The target is bacterial thioredoxin 1: MAQTLDDLIRTSELPVFIDFWADWCGPCKMVAPSVKQLASEFKGRLIVVKVNVDQQPDAAARFQVQGIPALMLFVGGQLKWRTAGAIPYQQMRQEVLKAIG

The starting antibody Fv, with heavy (HC) and light (LC) chains each numbered sequentially: VH: QVQLQQSGPRLVRPSQTLSLTCAISGDSVSSESAAWSWIRQSPSRGLEWLGRTFVYRPSGDDYAVSVKSRITVNPDTSRNQFTLQLNSVTPEDTALYYCARGYQTGQSNFRYFDYWGQGTLVTVSS VL: QSALTQPASVSGSPGQSITISCTGTSSDILRNSFVSWYQQHPDKAPKVLLYENSKRPSGVSSRFSGSKSGNTASLTISGLQAEDQADYHCSSLLNLRTLVFGGGTKLTVL

Predicted structure:
């Protein structure tokens, strides 16, 4: 049985960074290299999950995703930061660094 | 310059299908930057978004819950237009109908309606 | 009933500033969404004034400004003019697949 996104967030000892996206979303594709870069830089210190909203519409609804890309950062099961729309890598990085300490 | 030109009947009888057409010039119905909407306006409900079509979106078109069982929005790429079909109309469907382009910026899927058709007042009456 | 609530009417005198509110009927509707605003004169189609809460398209006067705090968005019109007399509508995504308009606000310039 696959672990649900909610279970991952609740049980993870590492911060969880989530990227909600879709194939039809141009800005989502523009932000994808930055999310990949984030995953690489924080390997072992951050869990990065990409959620396709067409493949997992119930997850998008539970997290109240109204626009994409939607980026969220959870620490200890708690939402620490979220935003909508494409943002630069350095802004993503700053939020992760705040969460890790 | 983008222009949206509406056509269709102004009087429809109850239980029939309301059918409206929106012809597009200056853009393509297939544009990846746009979704194409029908919106209606009545004194009792104000502006009411009814539905939209995305030609390139595999998950299909979007419809308002209030009309979901009766509505279809269809693109026609060969004629560069899109249509509204609203089945089983009642006098409560009497409204001013607009087509509109929902334009996507480069930062999100968020769209705003930057071009509107001229409006078609449709009366549903015996 | 719409998921976005606007006052039915507001009024002001030439030269004043006025603000029109748009509030989600539940506390999360606008918190993580964007709002657009439309002006509609009688017998005309709506015209976009603002998108993404506060951005103005080319050709829209800087007298129109917008903000959003929590679940409430605001349109402010400064230096009110007679031509601003119109209906004003807010709109947002309710979810990824559904758009909604507020009930509209009639602005009267006295």
């Amino acid at each position: 049985m696959a672990q649900t996104l909610d279970d991952l967030i609740r049980t993870s000892e590492l911060p969880v960074f989530i990227d909600f996206w879709a194939d039809w979303c141009g800005p989502c594709k523009m932000v994808a290299p930055s999310v990949k870069q984030l995953a690489s830089e924080f390997k072992g210190r951050l869990i990065v999950v990409k959620v396709n909203v067409d493949q997992q519409p119930d997850a998008a609804a539970r997290f109240q995703v109204q626009g994409i890309p939607a980026l969220m950062l959870f620490v200890g099961g708690q939402l620490k930061w979220r935003t909508a729309g494409a943002i630069p890598y350095q802004q993503m990085r700053q939020e992760v660094l705040k969460a890790i300490g | 310059q983008v222009q949206l030109q509406q056509s269709g009947p102004r009087l429809v009888r109850p239980s029939q299908t309301l059918s409206l057409t929106c012809a597009i010039s200056g853009d393509s119905v297939s544009s990846e930057s746009a979704a194409w909407s029908w919106i209606r306006q009545s004194p009792s409900r104000g502006l009411e978004w009814l539905g939209r079509t995305f030609v390139y979106r595999p998950s299909g078109d979007d419809y308002a819950v209030s009309v979901k069982s009766r509505i279809t929005v269809n693109p026609d790429t060969s004629r560069n237009q899109f249509t509204l079909q609203l089945n089983s109309v009642t006098p409560e469907d009497t409204a001013l109908y607009y087509c509109a382009r929902g334009y996507q910026t480069g930062q999100s899927n968020f769209r705003y309606f930057d071009y509107w058709g001229q409006g078609t007042l449709v009366t549903v009456s015996s | 009933q719409s998921a976005l609530t606007q006052p039915a009417s507001v009024s002001g005198s030439p030269g004043q500033s006025i603000t029109i509110s748009c509030t989600g009927t539940s506390s999360d509707i606008l918190r993580n969404s964007f709002v657009s605003w439309y002006q509609q004169h009688p017998d005309k189609a709506p015209k976009v004034l603002l998108y993404e809460n506060s951005k103005r398209p080319s050709g829209v006067s800087s007298r129109f400004s917008g903000s959003k705090s929590g679940n409430t968005a605001s349109l402010t019109i400064s230096g009110l003019q007679a031509e601003d007399q119109a209906d004003y509508h807010c709109s947002s995504l309710l979810n990824l697949r559904t758009l909604v308009f507020g009930g509209g606000t009639k602005l009267t310039v006295l």

All structures and binding outcomes described here are computed, not measured.

## Mutant 1

With arginine in place of LC Leu94 and tyrosine in place of LC Asn95, the design ranks far lower than the start, which remains the reference. In the reference, the Leu94 backbone hydrogen-bonds to target Gln66, and Asn95 grazes target Val65 and Gln66. The mutant cannot be placed reliably; the larger side chains may disturb CDR-L3.

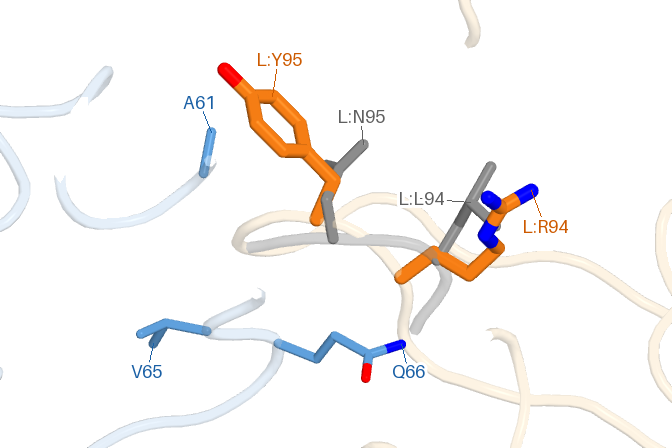
LC Arg94 and Tyr95 (orange) are overlaid on the reference pose, with the old side chains in gray and target Ala61, Val65 and Gln66 in blue. Only one of the repeated predictions is pictured each time, with dashes for its possible hydrogen bonds; the text counts only contacts that most of the models share.

## Mutant 2

Aspartate in place of LC Asn32, with asparagine in place of LC Leu96, is strongly disfavored by the calculation. Asn32 originally rests against target Arg82, while Leu96 nestles among target Val53, Val65, Gln66, Gly67 and Ile68. No dependable pose emerges, but a polar amide plausibly suits that largely hydrophobic patch poorly.

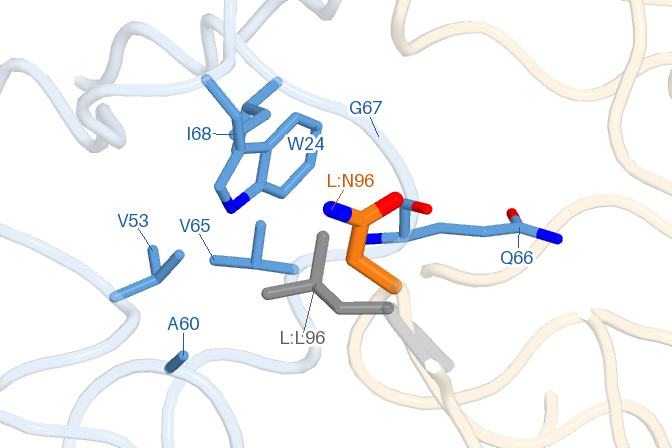
Asparagine in place of LC Leu96 is shown with target Val53, Val65 and Ile68.

## Mutant 3

Predicted affinity is much lower with phenylalanine in place of HC Ser108 and leucine in place of HC Asn109. In the reference, Ser108 skims the target, whereas Asn109 lies against target Trp24, Gly67 and Ile68, bonding to the Ile68 backbone through both main chain and side chain. The mutant's placement is uncertain. Leucine cannot supply the side-chain hydrogen bond, and phenylalanine may crowd the site.

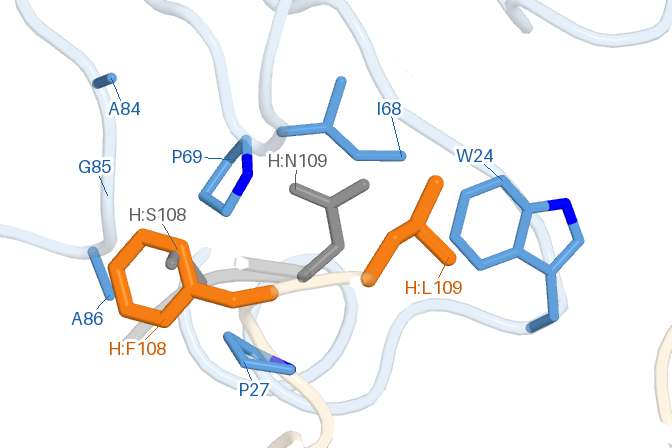
HC Phe108 and Leu109 are overlaid on the reference pose near target Trp24, Ile68 and Pro69.

## Mutant 4

Tryptophan in place of LC Asn95 and glutamine in place of LC Arg97 are together computed to be highly unfavorable. The original residues make only glancing contact, Asn95 with target Val65 and Gln66, and Arg97 with target Asp54. Without a trustworthy pose, the indole's bulk and the loss of positive charge near Asp54 are only possible explanations.

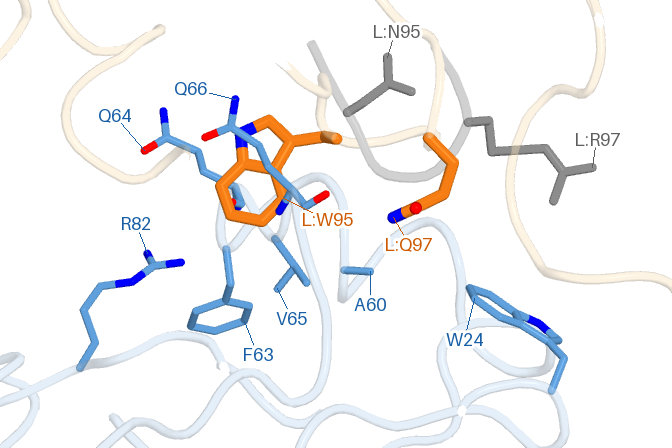
LC Trp95 and Gln97 are superimposed on the reference pose, with target Phe63, Val65 and Gln66.

## Mutant 5

A design with glutamine in place of HC Tyr103 and aspartate in place of HC Gly106 is predicted to bind more tightly and becomes the reference. Position 103 has no persistent target contact before or after. Gly106 brushes target Pro27 and Met30, and Asp106 brushes Pro27 and Ala86. These contacts do not explain the gain, which might reflect altered CDR-H3 conformational preferences.

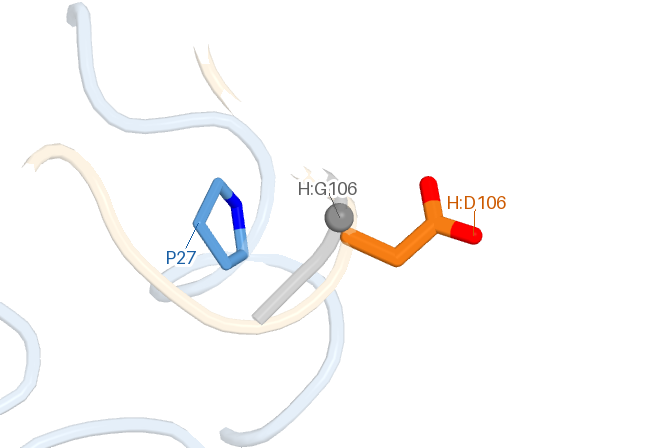
Aspartate in place of HC Gly106 appears beside target Pro27.

## Mutant 6

Asparagine in place of HC Ser59, with isoleucine in place of LC Leu96, leaves predicted affinity essentially unchanged, so neither swap is kept. Position 59 loses its hydrogen bond to target Asp54. Ile96 retains most of leucine's contacts, trading target Gly67 for Trp24. Other contacts come and go, and gains such as a hydrogen bond from LC Asn32 to target Arg82 may offset the losses.

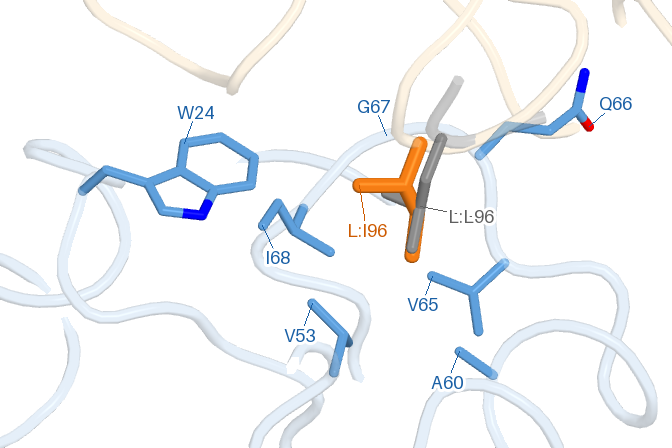
Isoleucine in place of LC Leu96 is shown with target Trp24, Val53, Val65 and Ile68.

## Mutant 7

The calculation strongly disfavors methionine in place of HC Gln104 combined with phenylalanine in place of LC Asn32. Position 104 loses its packing against target Pro27, while Phe32 keeps target Arg82 and adds Leu79. The binder shifts, forming new contacts but breaking the hydrogen bonds from HC Ser59 to target Asp54 and HC Gln107 to target Ala86. The added packing apparently cannot compensate.

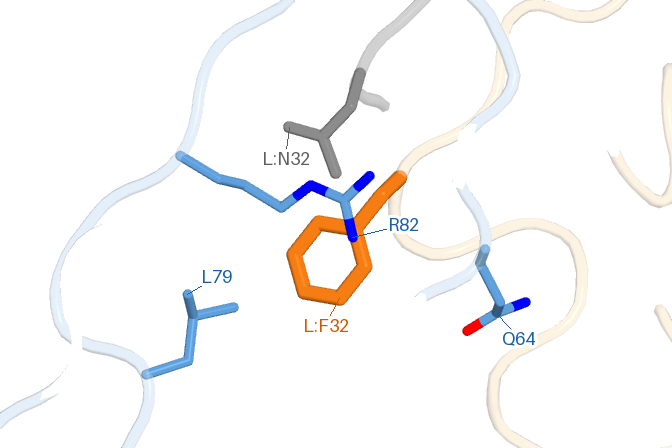
Phenylalanine in place of LC Asn32 appears with target Gln64, Leu79 and Arg82.

## Mutant 8

With threonine in place of LC Leu94 and tyrosine in place of LC Leu96, the Fv is predicted to bind much more weakly. Position 94 only grazes target Gln66 in both the current reference and the mutant. Tyr96 reaches target Trp24 and Ala60 and hydrogen-bonds to the Val53 backbone, but gives up leucine's packing along Val65 to Ile68. The HC Ser59 bond to target Asp54 also disappears, suggesting that the ring is poorly accommodated.

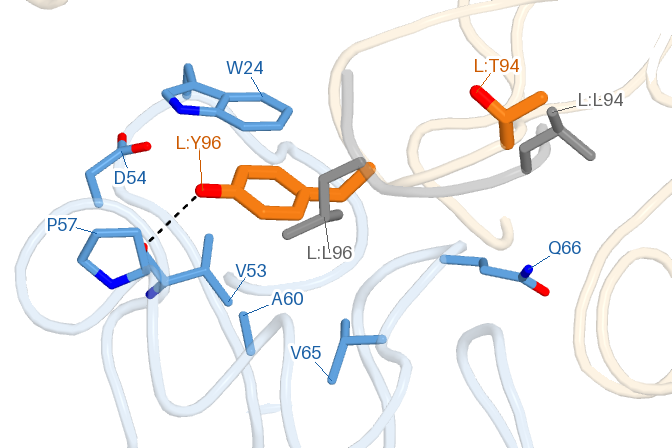
The new LC Thr94 and Tyr96 are shown with target Trp24, Val53, Ala60 and Gln66.

## Mutant 9

The mutant carrying arginine in place of HC Ser59 and glutamine in place of HC Asn109 ranks lower. Arg59 leans on target Asp54 without serine's hydrogen bond, and forms no salt bridge despite its charge. Gln109 preserves the main-chain pairing with target Ile68 but loses the side-chain bond, perhaps because its amide extends too far.

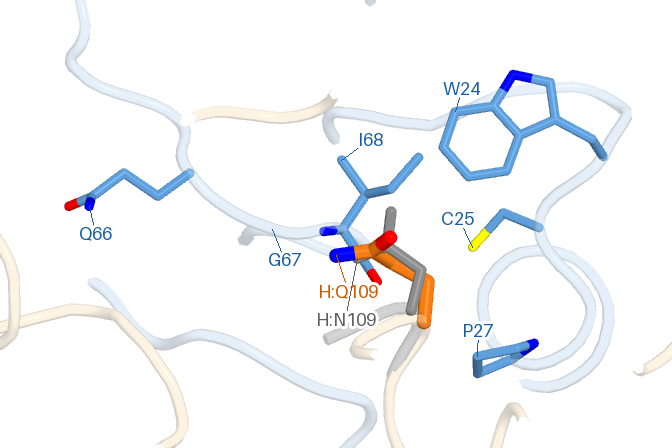
Glutamine in place of HC Asn109 appears with target Trp24, Cys25 and Ile68.

## Mutant 10

Lysine in place of LC Leu94, with arginine in place of LC Leu96, gives far lower predicted affinity. Leu94 has little contact to lose, but Leu96 covers target Val53, Val65 and Ile68. The mutant has no convincing pose, and the cost of burying charge against these nonpolar residues is a likely contributor.

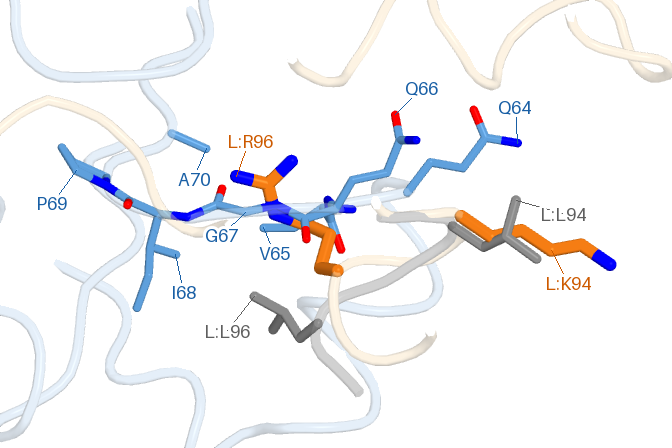
LC Lys94 and Arg96 are overlaid on the reference pose near target Val65, Gln66 and Ile68.

## Mutant 11

Arginine in place of HC Pro58, paired with serine in place of LC Phe34, is computed to be very unfavorable. Pro58 lightly touches target Trp24 and Asp54, as Phe34 does target Ala84 and Gly85; neither replacement holds a contact. Such small losses hardly explain the result, so the proline or the aromatic ring may help shape its loop.

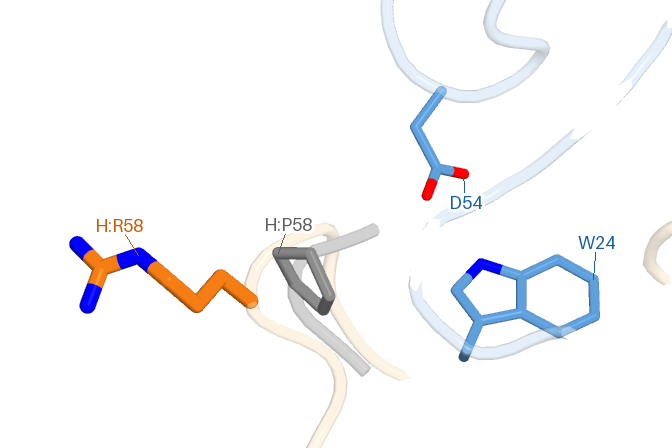
Arginine in place of HC Pro58 is shown with target Trp24 and Asp54.

## Mutant 12

With serine in place of HC Asn109 and alanine in place of LC Leu94, binding is predicted to be weaker. Ser109 keeps the hydrogen bonding to target Ile68 but no longer packs against Gly67. Ala94, like leucine, just reaches target Gln66. Serine may fill its site less fully, although the alanine could also be responsible.

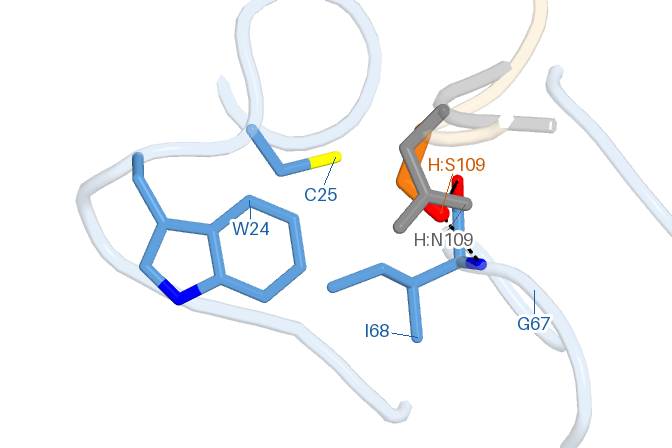
Serine in place of HC Asn109 appears with target Trp24, Gly67 and Ile68.

## Mutant 13

Methionine in place of LC Ser33, with alanine in place of LC Leu94, is disfavored by the calculation. Met33 turns a marginal contact into packing against target Gln66 and Gly67, Ala94 still grazes Gln66, and LC Arg97 gains a salt bridge to target Asp54. These contacts do not account for the decline. Ala94 is shared with mutant 12, hinting that leucine supports CDR-L3.

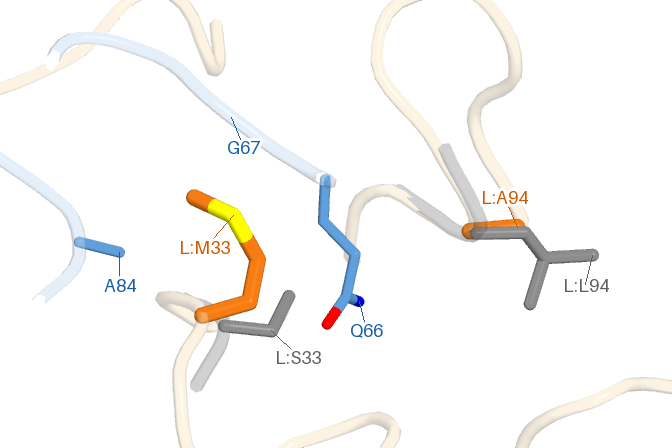
The new LC Met33 and Ala94 are shown with target Gln66, Gly67 and Ala84.

## Mutant 14

The design ranks lower with valine in place of HC Thr105 and asparagine in place of LC Asp28. Position 105 loses a faint contact with target Pro27, while position 28 stays at the fringe of target Gln64 and Gln66. A hydroxyl and a negative charge are removed, but the contacts reveal no clear cause.

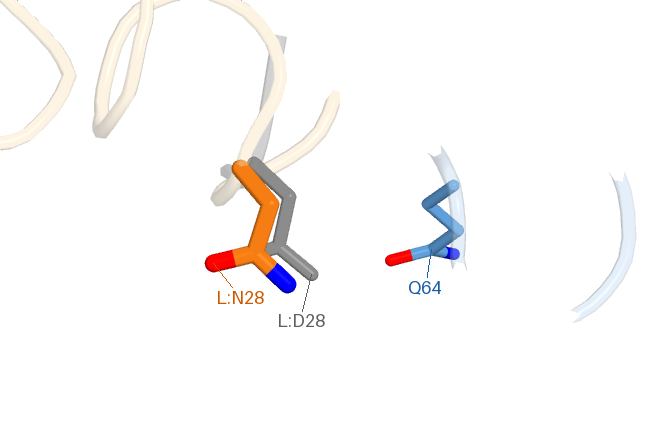
Asparagine in place of LC Asp28 appears beside target Gln64.

## Mutant 15

Histidine in place of HC Arg111, with asparagine in place of LC Leu93, is favored by the calculation, and both swaps are kept. Neither residue at 111 steadily contacts the target. Asn93 retains leucine's packing and main-chain hydrogen bond with target Gln66, and its amide adds a bond to the Gln66 backbone. Elsewhere, HC Tyr56 gains packing against target Trp24, while HC Gln104 loses it against Pro27. The added bond plausibly helps, though neither swap is tested alone.

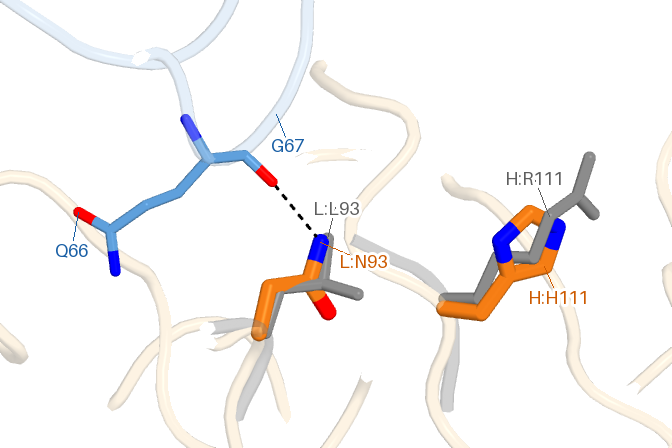
The new LC Asn93 and HC His111 are shown with target Gln66 and Gly67.

## Final design and target preferences

Mutant 15 is the best design overall, carrying HC Gln103, Asp106 and His111 and LC Asn93. It ranks far higher than the start, and its interface is predicted with moderate confidence.

Final sequence: VH: QVQLQQSGPRLVRPSQTLSLTCAISGDSVSSESAAWSWIRQSPSRGLEWLGRTFVYRPSGDDYAVSVKSRITVNPDTSRNQFTLQLNSVTPEDTALYYCARGQQTDQSNFHYFDYWGQGTLVTVSS VL: QSALTQPASVSGSPGQSITISCTGTSSDILRNSFVSWYQQHPDKAPKVLLYENSKRPSGVSSRFSGSKSGNTASLTISGLQAEDQADYHCSSNLNLRTLVFGGGTKLTVL

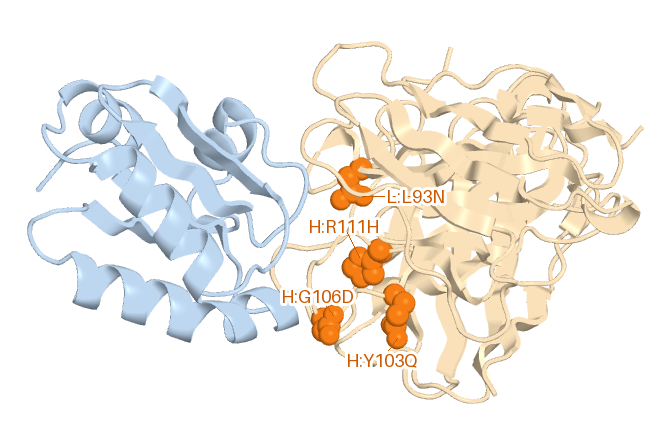
The final complex shows the target in pale blue, the binder in pale orange and the side chains that differ from the start as orange spheres.

The predictions favor a binder that satisfies the target's exposed backbone: asparagine at HC 109 for target Ile68, asparagine at LC 93 for target Gln66, and the HC Gln107 main chain for target Ala86. At LC 96 they favor a branched aliphatic side chain, leucine or possibly isoleucine, over target Val53, Val65 and Ile68. Around this core, HC Tyr56 and Arg57 meet target Trp24, HC Ser59 bonds to target Asp54, HC Asp106 rests on target Met30, HC Phe110 and LC Phe34 cover target Ala84, and LC Asn32 meets target Arg82.

Because all swaps come in pairs, individual preferences remain inferences. The calculations argue against polar, charged or aromatic residues at LC 96, large rings at LC 95, and replacing HC Asn109. They also suggest caution with lightly contacting residues such as LC Leu94 and HC Pro58, and with gaining packing at the expense of existing hydrogen bonds.